# A nanobody against the transcriptional regulator YhjB

The target is the HTH-type transcriptional regulator YhjB from Alphaproteobacteria, or possibly one domain of it.

Target sequence: MLDQVVESWHHPVELHPVMPKPVAGLTVSQERVALLTERQKDVMRMLADGLINKQIAHRLDISVATVKTHIAAAVRRMRAKNRIHAVAMLIRAEGGC

Starting nanobody (VHH, 121 residues): EVQLVESGGGVVQPGGSLRLSCAASGFTSSTRYWYWYRQAAGIERELIARIISPSYIYYVDSVKGRFTISRDNSENTMYLQMNSLRAEDTGLYYCAKLEVDEEVLRLTTIWGQGTLVTVSS

In silico complex, binder last:
């Protein structure tokens, strides 16, 4: 499901009204990322790197099922729309410092 | 317009060294996620290194201890120092940057055109 590295897609009108435009946008992302465990952040970084679940599982020496559990927990904990949104929040939070 | 330009590729003997550079231009807002990939003939493009910060660096096992990724202080140029080169390191080396398009909540990879590294005796 998150095994793609995609080109940009230009449909900005579909984001209205989208995520609230935060007065301090990076603060929301940083607050949500702070809720993650270190293992969850590692998995999210590997998703950002473009790894599929099987590759993440091999790298961490855990099952694919466990990888899926970590991803689902991270998405839920961050209250993200989907795993792409969760990864985007992580990237923004880590790019801000 | 955004652009990544790799340089530093060439022909080198086994055990030799090369330093690759990736110069970024045209980025007005950018993440700190910078990557090196390589692609050998007949093989899928492989992630070999990623840098977010000096504290968050990834290397694939085959290059650990031999390759070093870094970024200059301006964060407009990334480097890959390649030591103890082997024949299996031969390939086209790409730099890439991961960007977020917040308007559509989409991740976009910006690719360079690649620089060729040939390790042969």
């Amino acid at each position: 499901m998150l095994d793609q590295v995609v080109e940009s897609w230009h449909h900005p009108v579909e984001l209205h009204p989208v995520m609230p435009k935060p007065v301090a946008g990076l603060t929301v992302s940083q607050e949500r990322v702070a809720l993650l465990t270190e293992r969850q952040k590692d998995v999210m970084r590997m998703l950002a790197d473009g790894l599929i679940n099987k590759q993440i599982a091999h790298r961490l020496d855990i099952s694919v099922a466990t990888v899926k559990t970590h991803i689902a927990a991270a998405v839920r904990r961050m209250r993200a729309k989907n795993r792409i949104h969760a990864v985007a929040m992580l990237i923004r939070a880590e790019g801000g410092c | 317009e955004v652009q990544l330009v790799e340089s530093g590729g060439g022909v080198v003997q086994p055990g030799g060294s090369l330093r690759l550079s990736c110069a970024a231009s045209g980025f007005t807002s950018s993440t700190r996620y910078w990557y090196w990939y390589r692609q050998a003939a007949g093989i899928e493009r492989e992630l070999i290194a990623r840098i977010i910060s000096p504290s968050y660096i990834y290397y694939v096992d085959s290059v650990k201890g031999r390759f070093t990724i870094s970024r200059d202080n301006s964060e407009n140029t990334m480097y890959l120092q390649m030591n103890s080169l082997r024949a299996e390191d031969t390939g086209l080396y790409y730099c890439a940057k991961l960007e977020v398009d917040e308007e559509v909540l989409r991740l976009t990879t910006i690719w360079g055109q690649g620089t060729l590294v040939t390790v042969s005796s």

Numbering is sequential along each chain, not by an antibody scheme. The site is mostly helical. One stretch of the target offers Arg45, Ala48, Asp49 and Arg59, while a C-terminal stretch offers His85, Ala88, Ile91, Arg92 and Glu94 before becoming a loop at Gly95.

Every structure here is modelled, and every statement about binding is a prediction from those models, not a measurement. Each round mutates the parent sequence, meaning the best design so far.

## CDR1 and the target's C-terminal end

Round 1 puts tyrosine in place of Arg32 in CDR1. Next to the parent sequence, this variant is predicted to bind worse. Arg32 rests against target Gly95, whereas the tyrosine variant has no reliable pose. A rigid ring may suit this loop less well than a flexible chain, and arginine stays.

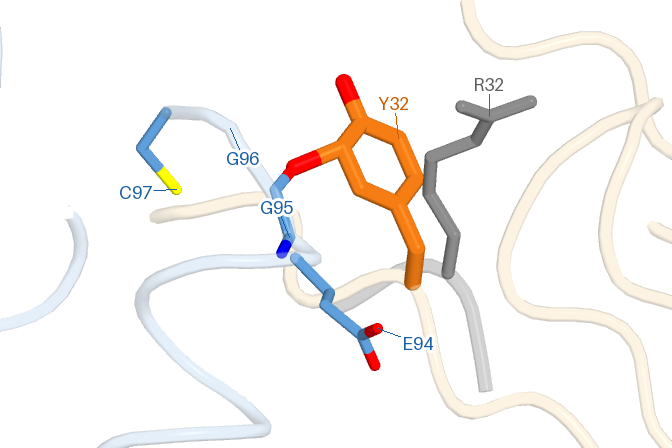
Tyrosine in place of Arg32 near target Glu94, Gly95, Gly96 and Cys97, with the old side chain gray, the new one orange and target residues blue. Here and below, any dashes link polar atoms that lie close in one sampled model; the text goes by what most predictions agree on, which may be fewer bonds.

Round 2 combines tyrosine in place of Thr31 in CDR1 with phenylalanine in place of Tyr56 in CDR2. Predicted affinity falls sharply relative to the parent. Thr31 lies against target Ile91 and Tyr56 against target Arg45, but the variant cannot be placed with confidence. Either added bulk at 31 or the missing hydroxyl at 56 could be responsible, and neither mutation is kept.

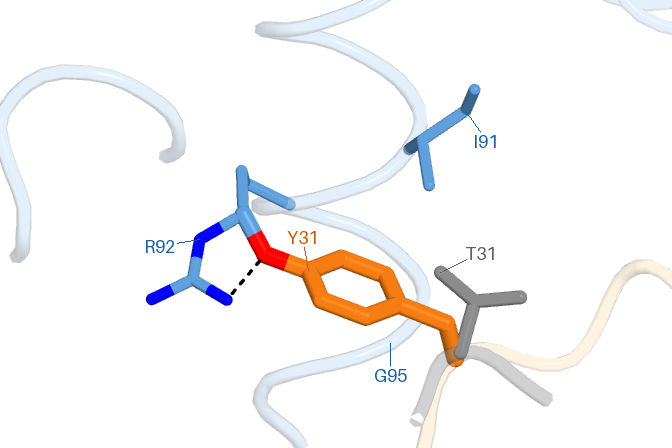
Tyrosine in place of Thr31, with target Ile91, Arg92 and Gly95.

## CDR3 and CDR2 along the helices

Round 3 puts asparagine in place of both Leu98 and Thr108 in CDR3. Compared with the parent, the pair produces about equivalent predicted binding. Leu98 touches target Ala48 and Ile91, while Asn98 only grazes target Val23 and Leu26, and position 108 has no steady contact either way. The pose is different, so this says little about whether the original nonpolar patch accepts an amide. The parent stays.

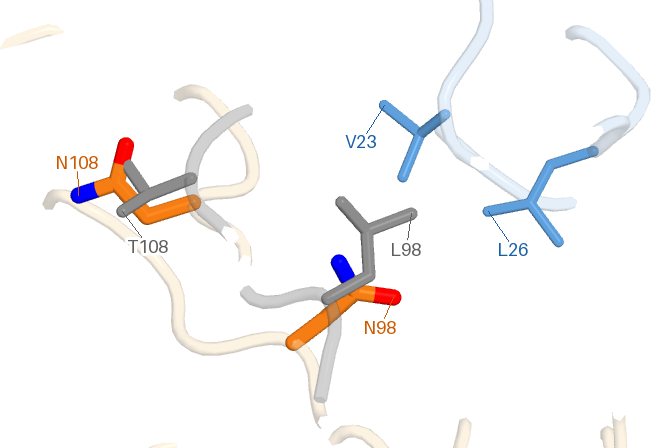
Asparagine in place of Leu98 and Thr108, with target Val23 and Leu26 and the old binder laid onto the new pose.

Round 4 tries glutamate in place of Tyr58 in CDR2 and valine in place of Leu105 in CDR3. The pair greatly weakens predicted affinity and is dropped. In the parent, Tyr58 lies along target Arg59 and hydrogen-bonds to it, and Leu105 meets target His85. Glutamate could in principle pair with arginine, but no dependable pose emerges, perhaps because both replacements offer less packing surface.

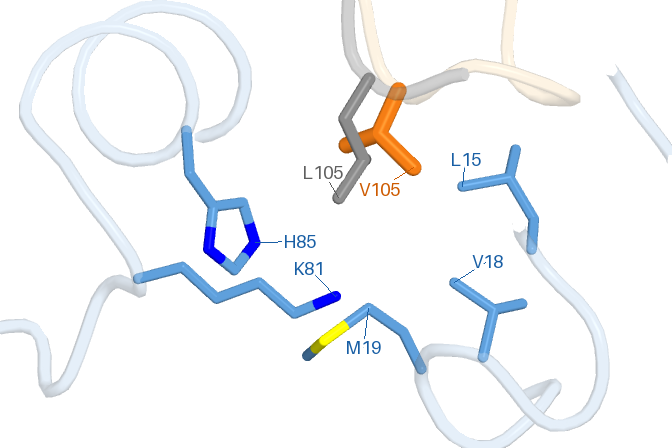
Valine in place of Leu105, laid onto the earlier pose, with target Leu15, Val18, Met19, Lys81 and His85.

Round 5 brings phenylalanine in place of Leu107 and serine in place of Thr109, both in CDR3. With these mutations, the nanobody is expected to bind far more loosely. Leu107 sits against target Val87, Ala88 and Ile91, while Thr109 has no steady partner. Crowding by the ring is plausible, but the variant has no trustworthy pose and the serine may also matter. Both are discarded.

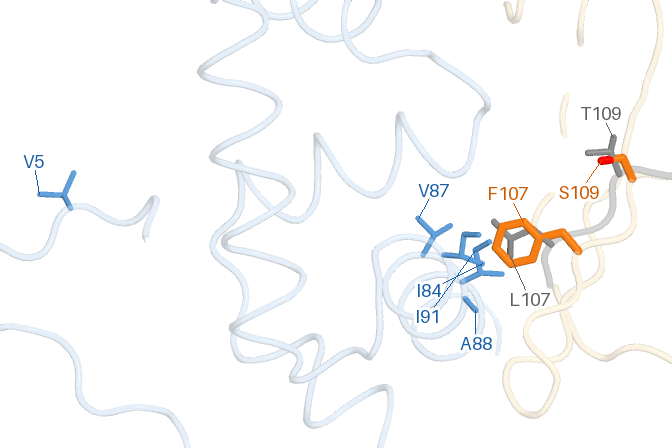
Phenylalanine in place of Leu107 and serine in place of Thr109, with target Ile84, Val87, Ala88 and Ile91.

Round 6 puts histidine in place of Tyr56 and isoleucine in place of Leu105. Next to the parent, this variant is predicted to bind better. His56 keeps the packing against target Arg45 and adds a hydrogen bond, which an unprotonated ring nitrogen can accept. Ile105 reaches target Lys81 and Ile84 as well as His85. Either gain could explain the result, and both mutations enter the parent sequence.

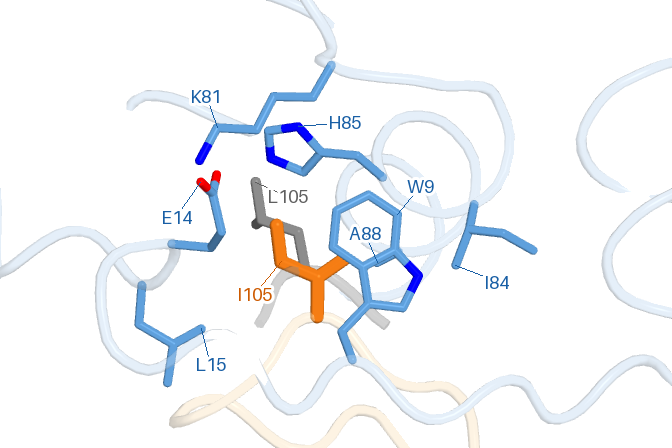
Isoleucine in place of Leu105, with target Lys81, Ile84, His85 and Ala88.

## The edges of the interface

Round 7 tests asparagine in place of Arg32. Compared with the new parent, it produces roughly equivalent modelled binding. The amide keeps the contact with target Gly95 and hydrogen-bonds to the target backbone at Glu94 and Gly95. These bonds may do little more than replace bonds to water. Arg32 is retained.

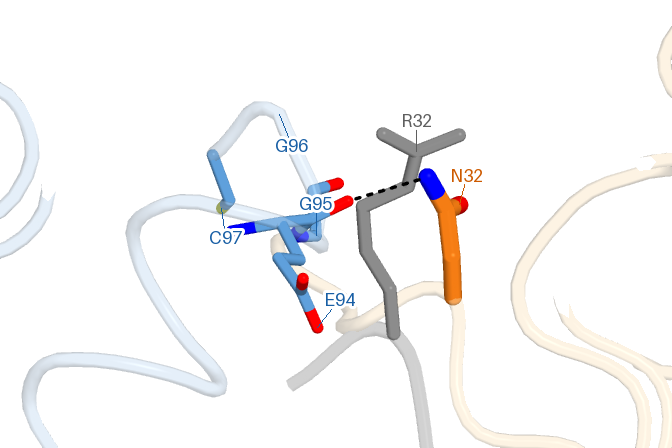
Asparagine in place of Arg32, with target Glu94, Gly95, Gly96 and Cys97.

Round 8, isoleucine in place of Val104 in CDR3, leaves predicted affinity about as it is. The pose shifts, but neither side chain makes steady contact with the target, so the extra carbon appears to have nothing to bury against. Valine stays.

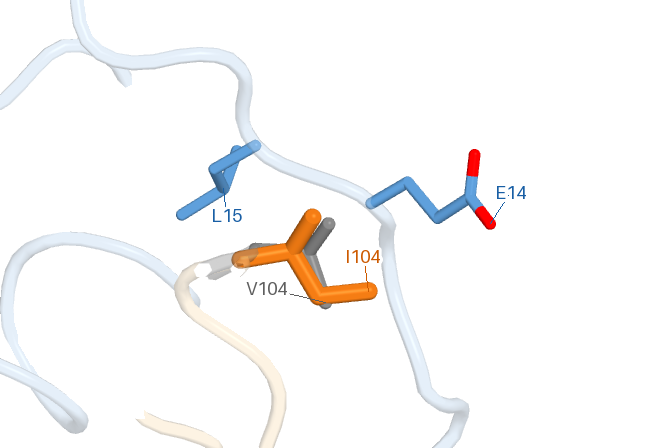
Isoleucine in place of Val104, with target Glu14 and Leu15 and the old binder laid onto the new pose.

Round 9 puts proline in place of Ile105. With this mutation, the nanobody is expected to bind much as before. In a shifted pose, proline touches target His85 but gives up Lys81 and Ile84, which suggests that those two contacts are dispensable. The parent keeps isoleucine.

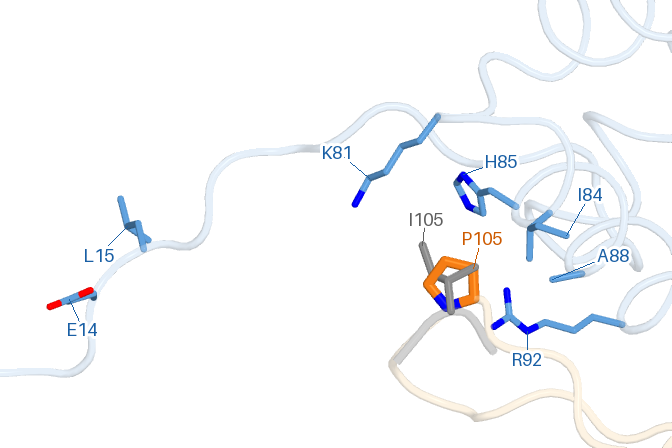
Proline in place of Ile105, with target Lys81, Ile84, His85, Ala88 and Arg92.

Round 10 pairs lysine in place of His56 with histidine in place of Ile105. The variant is predicted to bind far worse than the parent. Lys56 leaves target Arg45 for a salt bridge with target Glu94, while His105 touches target Lys81 and His85, hydrogen-bonding to the latter, but loses Ile84.

The shifted pose gains contacts with target Gly95 and Asp49, yet separates binder Tyr33 from target Ala48 and binder Ile52 from target Arg45. Repulsion between the lysine and that arginine may drive the move, though the pair does not isolate it. Neither mutation is kept.

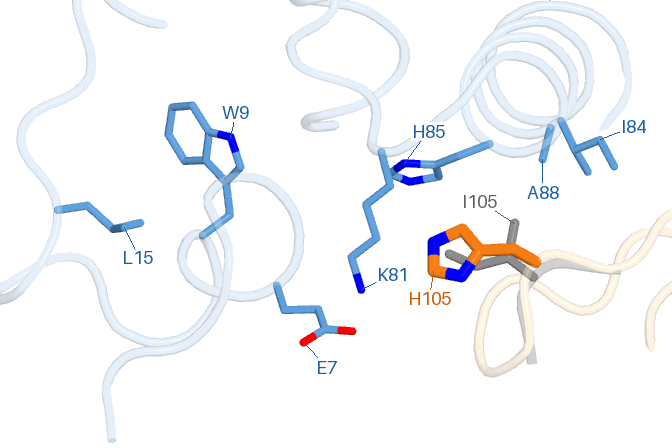
Histidine in place of Ile105, with target Lys81, Ile84, His85 and Ala88.

Round 11 introduces tryptophan in place of Arg32 and, in CDR3, valine in place of Glu103. Computed affinity falls steeply relative to the parent, which stays. Tryptophan only brushes target Gly95, where arginine packed. Val103 finds target His16, where glutamate had no steady partner, but the pose shifts and binder Val100 loses target Arg92. Together with round 1, this hints that aromatic rings suit position 32 poorly, although the valine may contribute.

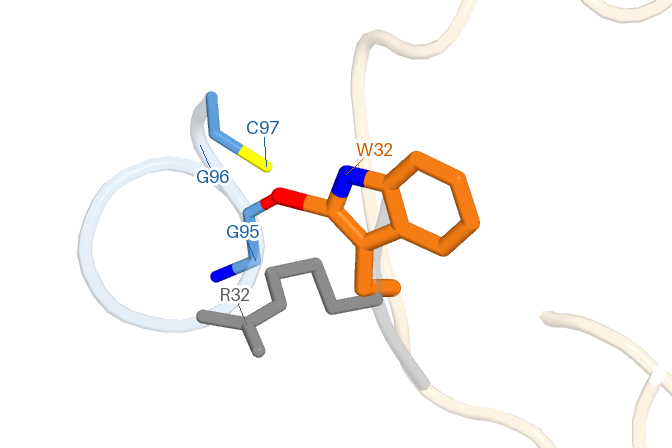
Tryptophan in place of Arg32, with target Gly95, Gly96 and Cys97 and the old binder laid onto the new pose.

## Around target Asp49

Round 12 puts histidine in place of Arg50 and leucine in place of Ile52, both in CDR2. Compared with the parent, they produce much looser predicted binding and are dropped. Arg50 forms a salt bridge with target Asp49, and Ile52 leans on target Arg45. The variant has no reliable pose. A shorter, mostly neutral histidine probably cannot keep that bridge, though the altered branching at 52 could also matter.

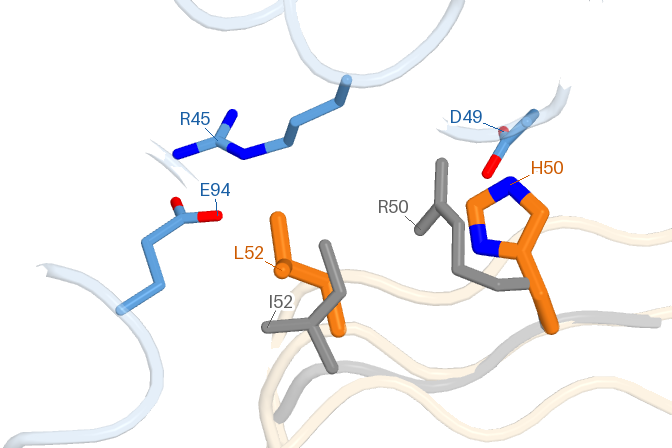
Histidine in place of Arg50 and leucine in place of Ile52, laid onto the earlier pose, with target Arg45, Asp49 and Glu94.

Round 13, arginine in place of Tyr35 in CDR1, greatly weakens predicted affinity. Tyrosine hydrogen-bonds to the backbone of target Ala48 and to Asp49, and also packs against that aspartate. Arginine keeps only the backbone bond and, despite its charge, forms no salt bridge.

As the pose shifts, binder Tyr33 swaps its hydrogen bond from target Glu94 to Asp49, and binder Leu98 loses target Ala48. New contacts with target Gly95 and Ile84 apparently fail to compensate. Tyrosine stays.

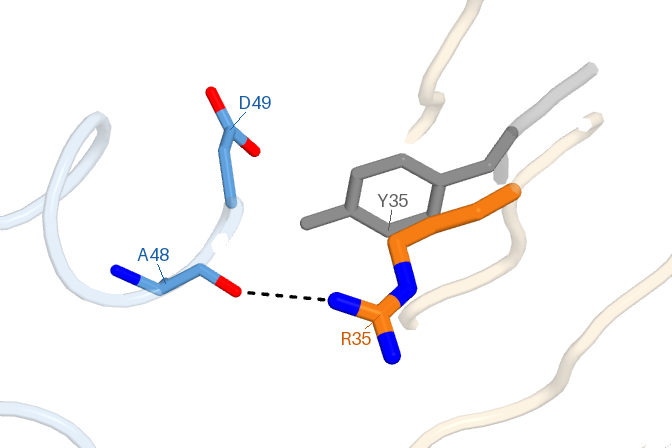
Arginine in place of Tyr35, with target Ala48 and Asp49.

## The surface around target Ala48 and Ile91

Round 14 puts phenylalanine in place of Leu98. With this mutation, the nanobody is expected to bind more tightly. The ring touches the same target residues as leucine, Ala48 and Ile91, and may fill the nonpolar space between them more fully.

The pose also shifts, bringing binder Val104 onto target Ala88, Met89 and Arg92. Meanwhile, binder Val100 leaves target Ala88, and binder Ile105 leaves target Ile84 and His85. The gain may therefore come partly from a reseated CDR3. Phe98 joins the parent sequence.

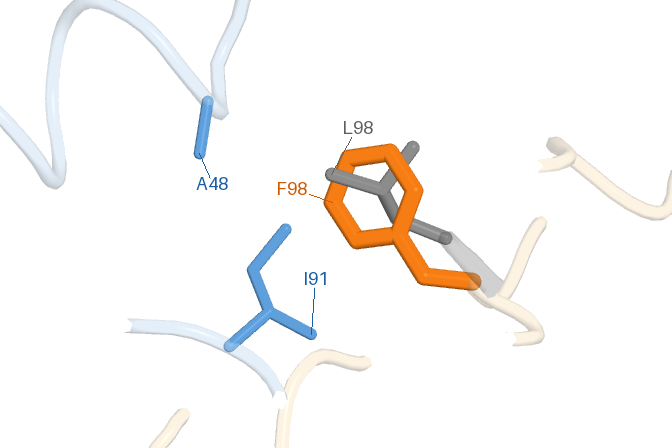
Phenylalanine in place of Leu98, with target Ala48 and Ile91.

Round 15 tries tyrosine in place of Val100 in CDR3. Next to the updated parent, the variant is predicted to bind far worse. Valine touches target Ile91 and Arg92, and tyrosine trades Ile91 for Ala88. In the shifted pose, binder Val104 loses target Ala88 and Met89, and binder Ser29 loses its hydrogen bond to target Arg92.

The large ring seems to displace useful packing, at a cost not covered by a new salt bridge from binder Glu102 to target Arg92 or a hydrogen bond from binder Tyr58 to target Arg59. Valine stays.

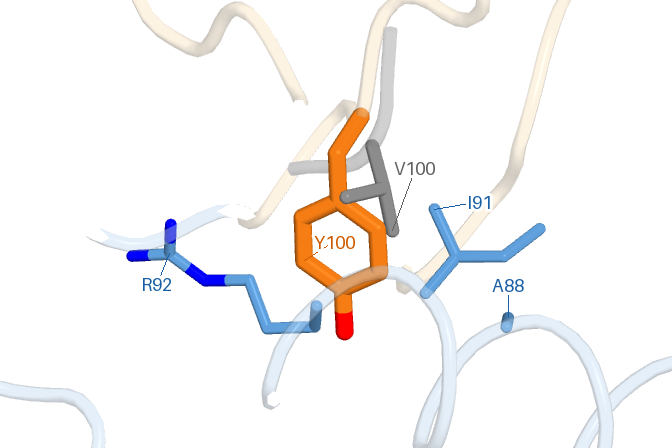
Tyrosine in place of Val100, with target Ala88, Ile91 and Arg92.

Round 16 puts arginine in place of Tyr35, now alongside Phe98. Predicted affinity falls sharply relative to the parent. Arginine again keeps the bond to the backbone of target Ala48 and loses Asp49. The pose shifts, taking binder Arg32 and Tyr33 out of packing contact with target Glu94, and binder Val104 off target Ala88. Binder Ile52 gains target Glu94, and binder Tyr58 bonds to target Arg59. The same result in two backgrounds suggests that tyrosine's fit matters more here than a complementary charge, and Tyr35 remains.

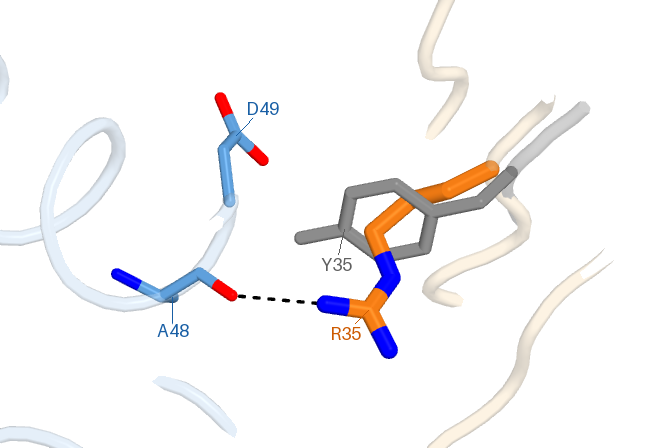
Arginine in place of Tyr35, beside target Ala48 and Asp49.

## The whole interface

The best design is the one from round 14, carrying histidine in place of Tyr56, phenylalanine in place of Leu98 and isoleucine in place of Leu105. It is predicted to bind far better than the starting nanobody, with moderate confidence in the modelled interface.

Final sequence: EVQLVESGGGVVQPGGSLRLSCAASGFTSSTRYWYWYRQAAGIERELIARIISPSHIYYVDSVKGRFTISRDNSENTMYLQMNSLRAEDTGLYYCAKFEVDEEVIRLTTIWGQGTLVTVSS

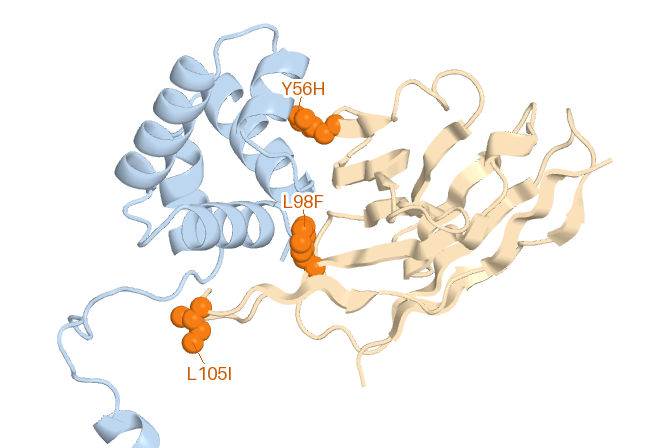
The final complex, with the target pale blue, the binder pale orange and the side chains that differ from the start as orange spheres.

The predictions favor a binder that covers the target's nonpolar Ala48, Ala88 and Ile91 with well-sized hydrophobic side chains. That means phenylalanine at binder position 98, the only improvement traced to a single mutation, with compact valine at 100, valine at 104 and leucine at 107.

Around this patch, they favor specific polar partners: binder Tyr35 and Arg50 for target Asp49, binder Tyr33 for target Glu94, and binder Tyr58 alongside target Arg59. Binder His56 appears to suit target Arg45, although its benefit is seen only together with Ile105. Positions 32 and 105 allow some latitude, accepting asparagine and proline respectively in the background tested.

The predictions argue against arginine at 35 and tyrosine at 32 or 100. Less certainly, since these come from paired mutations, they also disfavor aromatic rings at 31 and 107, lysine at 56, glutamate at 58 and loss of the charge at 50. On this target, they favor preserving the existing packing over adding hydrogen bonds or salt bridges that disturb it.